# A minibinder against a Brevibacillus Ig-like domain

A tyrosine on a loop, lying between a proline and an aspartate, was the landmark of this site on an Ig-like domain-containing protein from Brevibacillus. A 94-residue helical minibinder was modelled against it. All structures and binding effects described here were predicted by computation, and none was measured.

Target sequence: MLQTPLSFVNSPYDFSNSFTDPDGDPLTYSIAILDSSIGEVSINSITGVATFKPLKVGETTVTITANDGISGKASYSFTFKVFE

Starting binder: MSAKDRARIRRLVREIKEKARKYAAKHGPEAGLVQQNLSNMLDQLANAPSADEIIELLRKIKKEYPKGLQDAMDKMIDFFKKNPDLHRAFKEAQ

Predicted complex (target, then binder):
Amino acid sequence: MLQTPLSFVNSPYDFSNSFTDPDGDPLTYSIAILDSSIGEVSINSITGVATFKPLKVGETTVTITANDGISGKASYSFTFKVFE
Amino acid sequence: MSAKDRARIRRLVREIKEKARKYAAKHGPEAGLVQQNLSNMLDQLANAPSADEIIELLRKIKKEYPKGLQDAMDKMIDFFKKNPDLHRAFKEAQ
């Protein structure tokens, strides 16, 4: 789970260590949020460094996807929680 | 506020961050996320306007962490309960 007060500012989160390519190919990253009213999300597709902007008190699911550019995809999902 | 007070705060922060890194090294990507999240929140806690806000935030988040991390957060909670004026030294310790 990633938790944050609504009042906190964006901080970087590095997801490149969350994924391993067995062939050593470069990975590209994407991010999705199930309920975008709770937060805004972005990720650098090359570095895997993401930011999270809290917008509203609540909980939702965020998914990071790493792609090796061939046929391999891996995903990591977690709860994003904003509290007062 | 003394250099001793800043050093005490730095030790409290270092203990939490080190325990979080050790936890992340042993437990997959969820633990790595937890470690980064806690480290980022601690960095922003240095800007809290009062000791009460530091204590309240730590109490709200603590239950989501392993026992060793909860114990380290309790040391920081207890420090600011006994030393409420020292929240300003937290900023200076960063």

Binder helix 2 ran past that tyrosine, Tyr13, and the target's N-terminal strand, while helix 3 reached Phe83 and Glu84 at the target's C-terminus. Each variant carried one binder mutation and was compared with the current lead, initially the starting binder.

## The Tyr13 loop and the rim at Ser7

The first variant was Asn37Glu, in helix 2. Asn37 lay against the target's Leu2 and Tyr13 and hydrogen-bonded to Tyr13 and the Gln3 backbone. The predicted result was a large loss of binding, and the starting binder stayed the lead. Glu37 held on to Gln3 but lost Leu2 and Tyr13. A longer, charged side chain probably fitted poorly between these target residues.

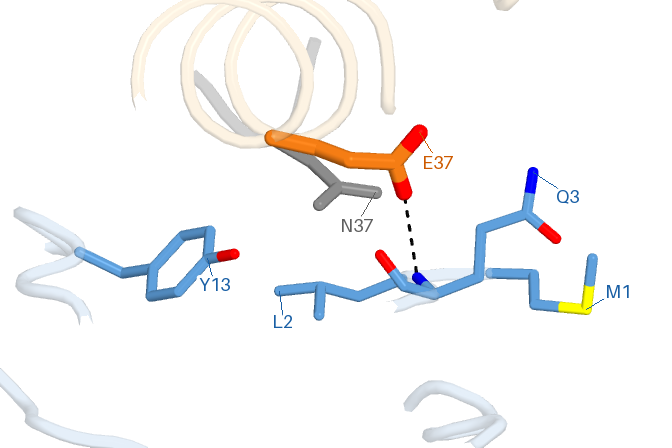
Binder mutation Asn37Glu beside target Met1, Leu2, Gln3 and Tyr13, with the old side chain gray, the new one orange and target residues blue. In every panel, a dashed line is a polar contact in that particular model; the text goes by what most predictions agree on, which may be fewer bonds.

Glu53Arg changed a helix 3 residue that had no consistent contact with the target. Binding was predicted to improve, and this variant became the current lead. Arg53 hydrogen-bonded to the target's Ser7 and the Glu84 backbone, and binder Leu33 gained contact with target Tyr76. Arginine's reach may have helped, as may a positive charge near the target's acidic C-terminus.

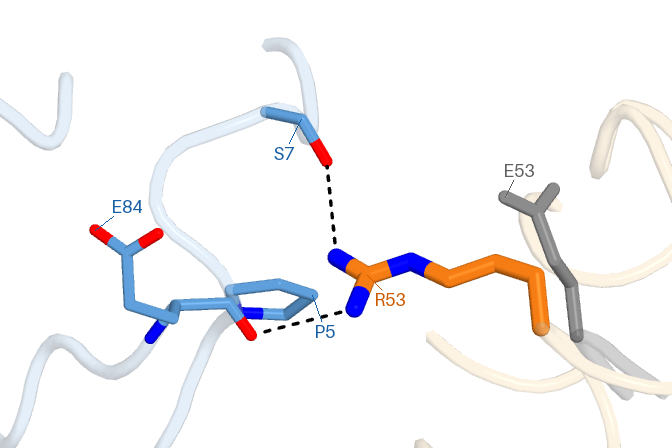
Glu53Arg with target Pro5, Ser7 and Glu84.

Asn37His replaced the asparagine that linked target Leu2, Gln3 and Tyr13. This binder was expected to bind far more weakly than the current lead and was dropped. His37 kept the hydrogen bonds to Gln3 and Tyr13 and even reached Thr4, so its own contacts did not explain the loss. The ring may have shifted the binder, since Glu30 and Lys60 lost their hydrogen bonds to the target backbone.

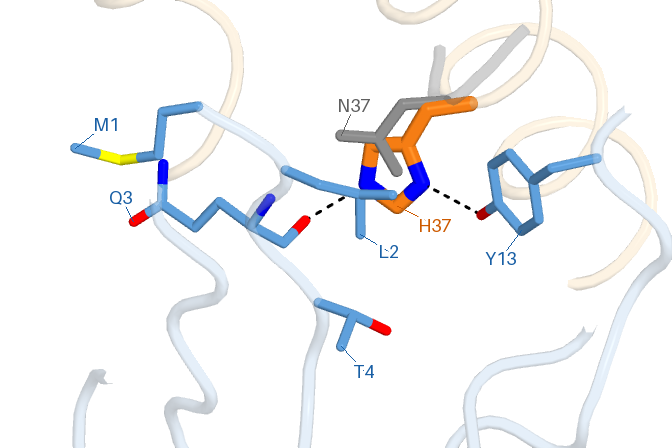
Asn37His with target Met1, Leu2, Gln3, Thr4 and Tyr13.

One turn along helix 2 came Asn40Phe. Asn40 rested on the target's Ser11 and Tyr13 and hydrogen-bonded to the Pro12 backbone. Predicted affinity worsened, and the lead was unchanged. Phe40 touched Phe8 and Ser11 but gave up Pro12 and Tyr13, while binder Gln44 lost its hydrogen bonds to the same loop. Aromatic contact was apparently a poor trade for polar pairing here.

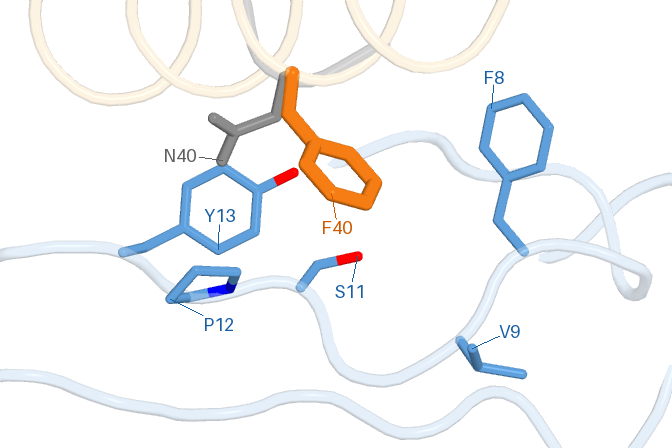
Asn40Phe with target Phe8, Val9, Ser11, Pro12 and Tyr13.

Asn37Tyr put a larger ring in place of the asparagine beside target Leu2, Gln3 and Tyr13. In the model it bound much worse and was set aside. Tyr37 retained Leu2 and the Gln3 backbone bond but no longer engaged Tyr13, suggesting too little room for its bulk.

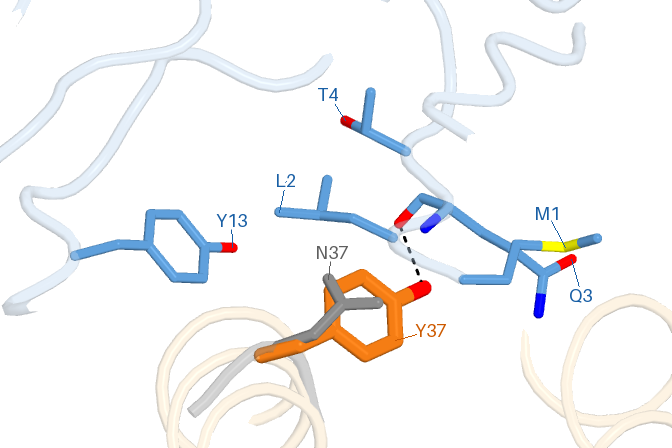
Asn37Tyr with target Met1, Leu2, Gln3, Thr4 and Tyr13.

Asn37Gln lengthened the amide bridging target Gln3 and Tyr13 by one methylene. A severe impairment of binding was predicted, and Asn37 stayed. Gln37 also kept Leu2 and Gln3 while losing Tyr13. Every replacement tried here was larger than asparagine, and all preserved the Gln3 backbone bond. The likely requirement was therefore a short side chain that fitted precisely, beyond simply making that bond.

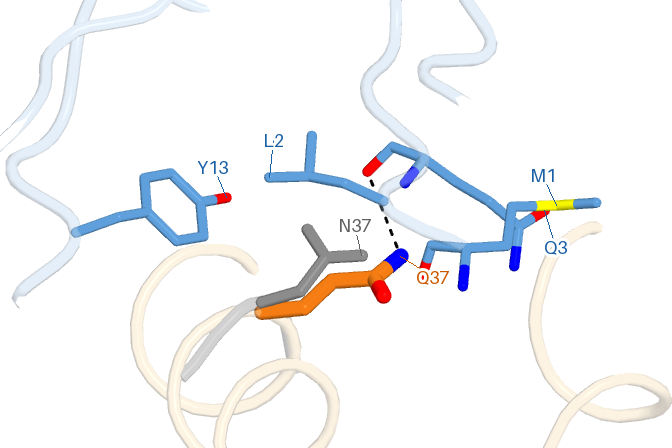
Asn37Gln with target Met1, Leu2, Gln3 and Tyr13.

## Around Gln3 and Phe8

Tyr65Phe removed the hydroxyl from a binder loop residue that only grazed target Gln3. Predicted binding was about level with the current lead, and the mutation was not adopted. Phe65 grazed Gln3 in the same way, so the hydroxyl seemed to contribute little.

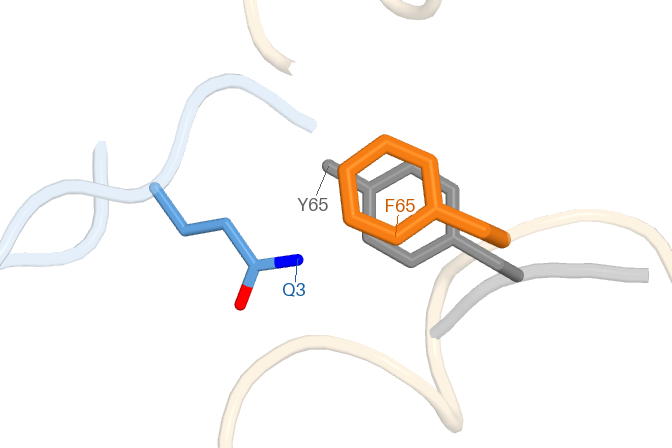
Tyr65Phe with target Gln3.

Met41Asn altered a helix 2 residue lying against the target's Gln3 and Phe8. The variant was computed to bind about as strongly as the current lead, which kept Met41. Asn41 still touched Phe8 and formed a hydrogen bond to the Gln3 backbone, which may have offset the smaller nonpolar surface.

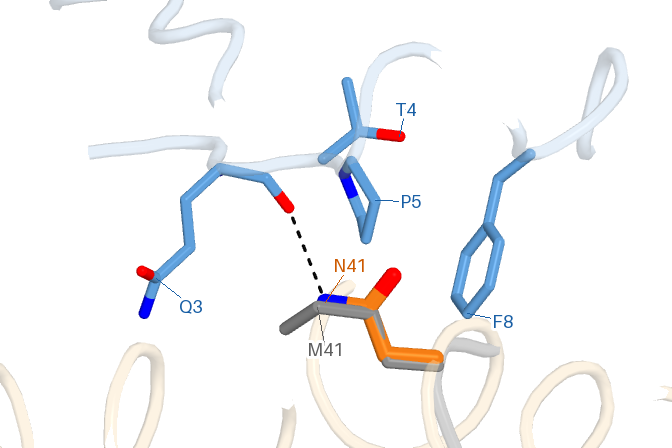
Met41Asn with target Gln3, Thr4, Pro5 and Phe8.

In helix 3, Leu57Ala shortened a side chain nestled among target Pro5, Phe8 and Phe83. Modelled affinity fell, so Leu57 was retained. Ala57 made only marginal contact with Phe83. Binder Met41 and Leu45 picked up contacts with Pro5 and Phe8 respectively, but apparently could not replace the leucine's cover of this hydrophobic patch.

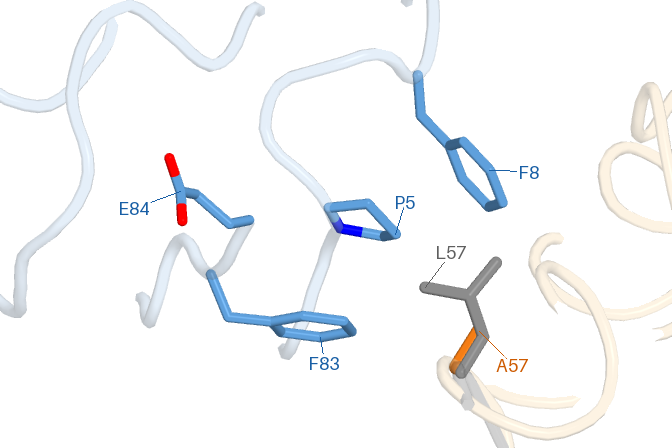
Leu57Ala with target Pro5, Phe8, Phe83 and Glu84.

## The target's termini and Tyr76

Glu30Lys reversed the charge of a helix 2 residue that hydrogen-bonded to target Tyr76 and the Met1 backbone. The variant bound about the same in the prediction and was not carried forward. Lys30 lay against Tyr76 without those hydrogen bonds, implying that neither they nor the negative charge were essential in this lead.

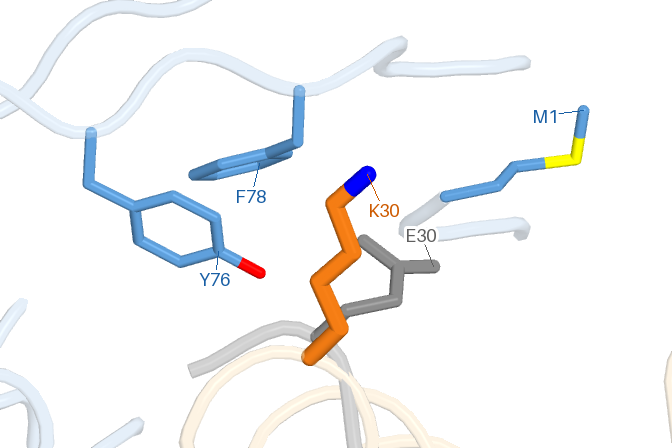
Glu30Lys with target Met1, Tyr76 and Phe78.

Tyr65Ala removed the whole ring from the loop residue that brushed target Gln3. Enhanced binding was predicted, and the variant became the current lead, carrying Arg53 with it. Ala65 made no steady target contact. Binder Glu64, however, gained a salt bridge to target Lys81, and Asn37 settled against Gln3, while Ile61 lost its packing against Gln3 and Phe83. Since phenylalanine had changed little, removing the ring may have let the end of helix 3 sit more favorably.

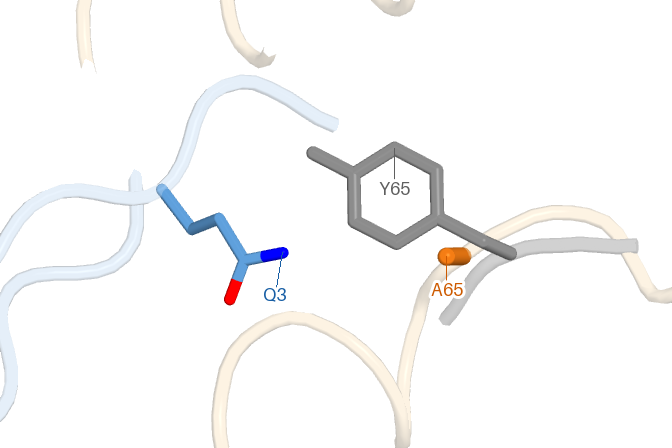
Tyr65Ala with target Gln3.

Lys60Arg exchanged one basic residue for another in helix 3, where Lys60 lay along target Phe83 and hydrogen-bonded to the Glu84 backbone. Predicted binding weakened relative to the current lead, which kept its lysine. Arg60 touched Phe83 but missed the Glu84 bond, and binder Asn37, Ile61 and Glu64 lost interactions with Gln3. The broader guanidinium group probably suited the local geometry less well, despite having the same charge.

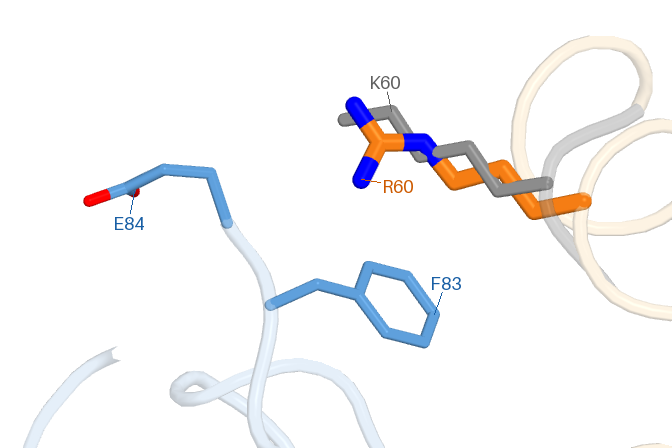
Lys60Arg with target Phe83 and Glu84.

Glu64Leu replaced the helix 3 residue that touched target Met1 and Gln3 and paired with Lys81. This binder was expected to bind much more weakly and was discarded. Leu64 retained only Gln3, and binder Asn37 lost its packing against Gln3 and Tyr13. Losing the salt bridge was a plausible cause, although the disturbance reached the center of the interface too.

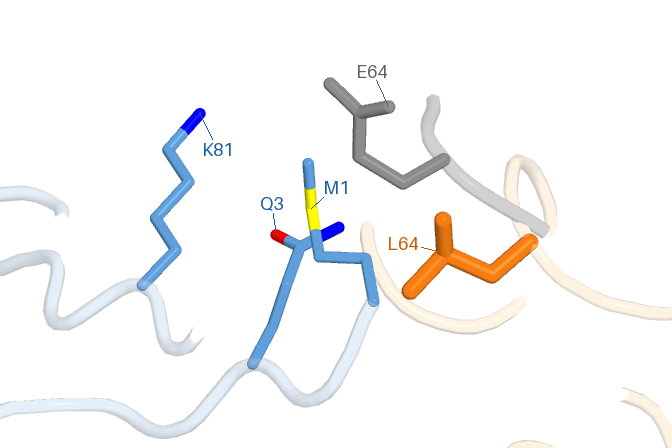
Glu64Leu with target Met1, Gln3 and Lys81.

## Along helix 2, from the Phe8 loop to Asn17 and Tyr76

Gln44Lys changed a residue that rested on target Phe8 and hydrogen-bonded to Ser11 and the Val9 backbone. Computed affinity dropped sharply, and Gln44 stayed. Lys44 kept the Phe8 contact without the hydrogen bonds. An amide can both donate and accept, whereas lysine only donates, which may explain the poor match to this loop.

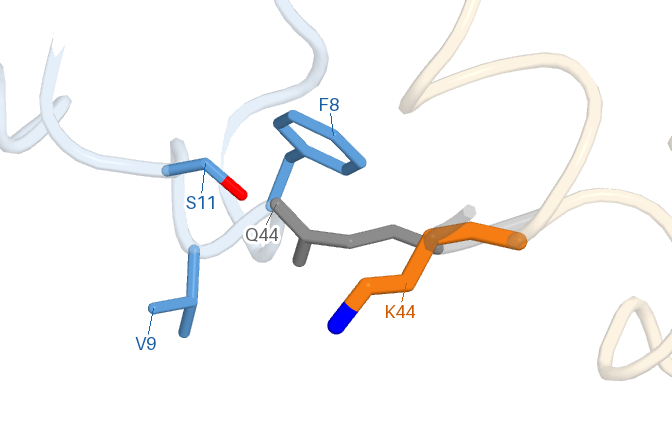
Gln44Lys with target Phe8, Val9 and Ser11.

Leu45Tyr enlarged the neighboring residue, which was only just in reach of target Phe8. The variant was predicted to bind far worse and was not kept. Tyr45 hardly engaged Phe8 either, so direct contacts offered no explanation. Binder Asn37 and Met41 lost packing against Gln3 and Lys60 lost its Glu84 bond, which suggested that the ring had disturbed the arrangement of the helices.

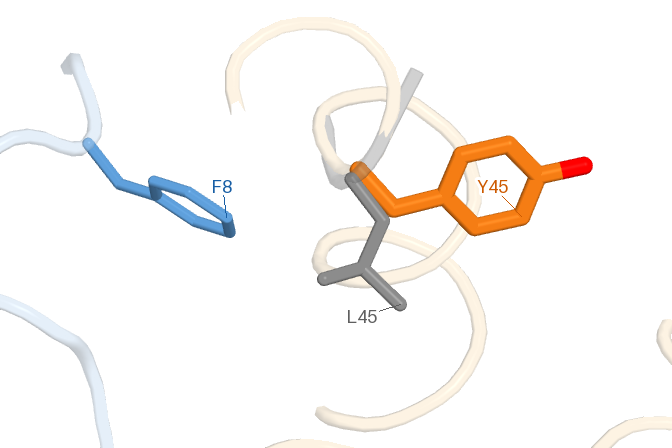
Leu45Tyr with target Phe8.

Gly32Lys added a side chain at a helix 2 position with no lasting target contact. The predicted effect was stronger binding, and this variant took over as the current lead. Lys32 reached target Asn17, and binder Glu30 regained a hydrogen bond to Tyr76, although Arg53 lost its bond to Glu84. The added contact may have helped, as may replacing a flexible glycine with a better helix former.

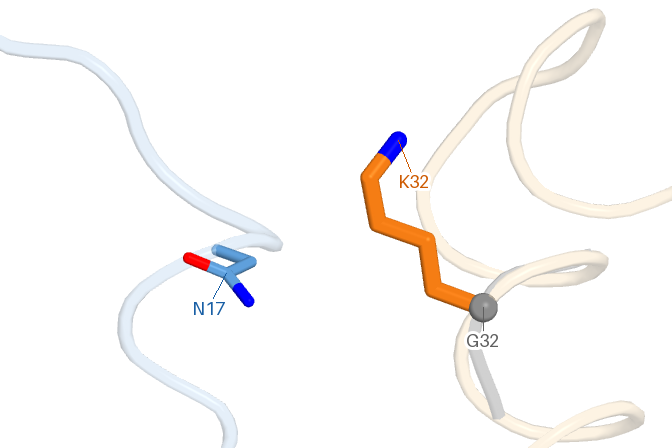
Gly32Lys with target Asn17.

Glu30Ile placed a branched hydrophobic residue where glutamate hydrogen-bonded to target Tyr76 and the Met1 backbone. Predicted binding was greatly weakened, and the lead stood. Ile30 touched Tyr76, while binder Lys32, Gln36 and Asn37 lost packing against Asn17, Asp14 and Gln3 respectively. Lysine had given up the same hydrogen bonds at little cost in an earlier lead, so isoleucine's rigid, nonpolar shape was the likelier problem.

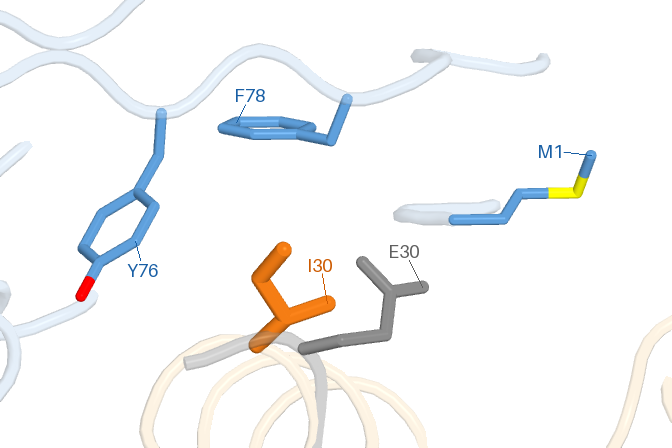
Glu30Ile with target Met1, Tyr76 and Phe78.

## The whole interface

The best design combined Glu53Arg, Tyr65Ala and Gly32Lys. It was predicted to bind far better than the starting binder, with a confidently modelled interface.

Final binder: MSAKDRARIRRLVREIKEKARKYAAKHGPEAKLVQQNLSNMLDQLANAPSADRIIELLRKIKKEAPKGLQDAMDKMIDFFKKNPDLHRAFKEAQ

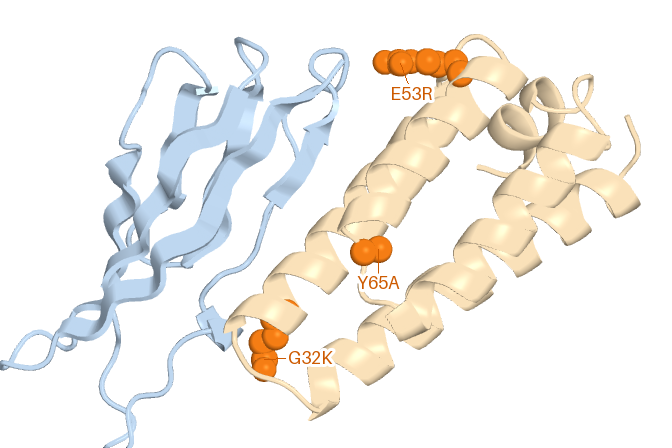
The final complex, with the target pale blue, the binder pale orange and side chains that differ from the start shown as orange spheres.

The predictions favored compact, closely fitted amides along binder helix 2. Asn37 bridged target Gln3 and Tyr13, Asn40 met the Pro12 backbone, and Gln44 paired with Val9 and Ser11. Gln36 also bonded to the Asp14 backbone, and Leu33 covered Leu2, Tyr13, Phe15, Tyr76 and Phe78, though neither binder position was varied. On helix 3, the models preferred leucine at 57 over target Pro5 and Phe8, lysine at 60 beside Phe83 and Glu84, and glutamate at 64 opposite Lys81.

The predicted gains came from the margins: lysine at binder position 32, a small residue at 65, and arginine at 53, although Arg53 was not among the final model's steady contacts. Position 41 accepted methionine or asparagine, and position 30 a long, charged side chain of either sign. The predictions argued against anything larger than asparagine at 37, aromatic rings at 40 or 45, lysine at 44, alanine at 57, arginine at 60, and branched hydrophobic residues at 30 or 64.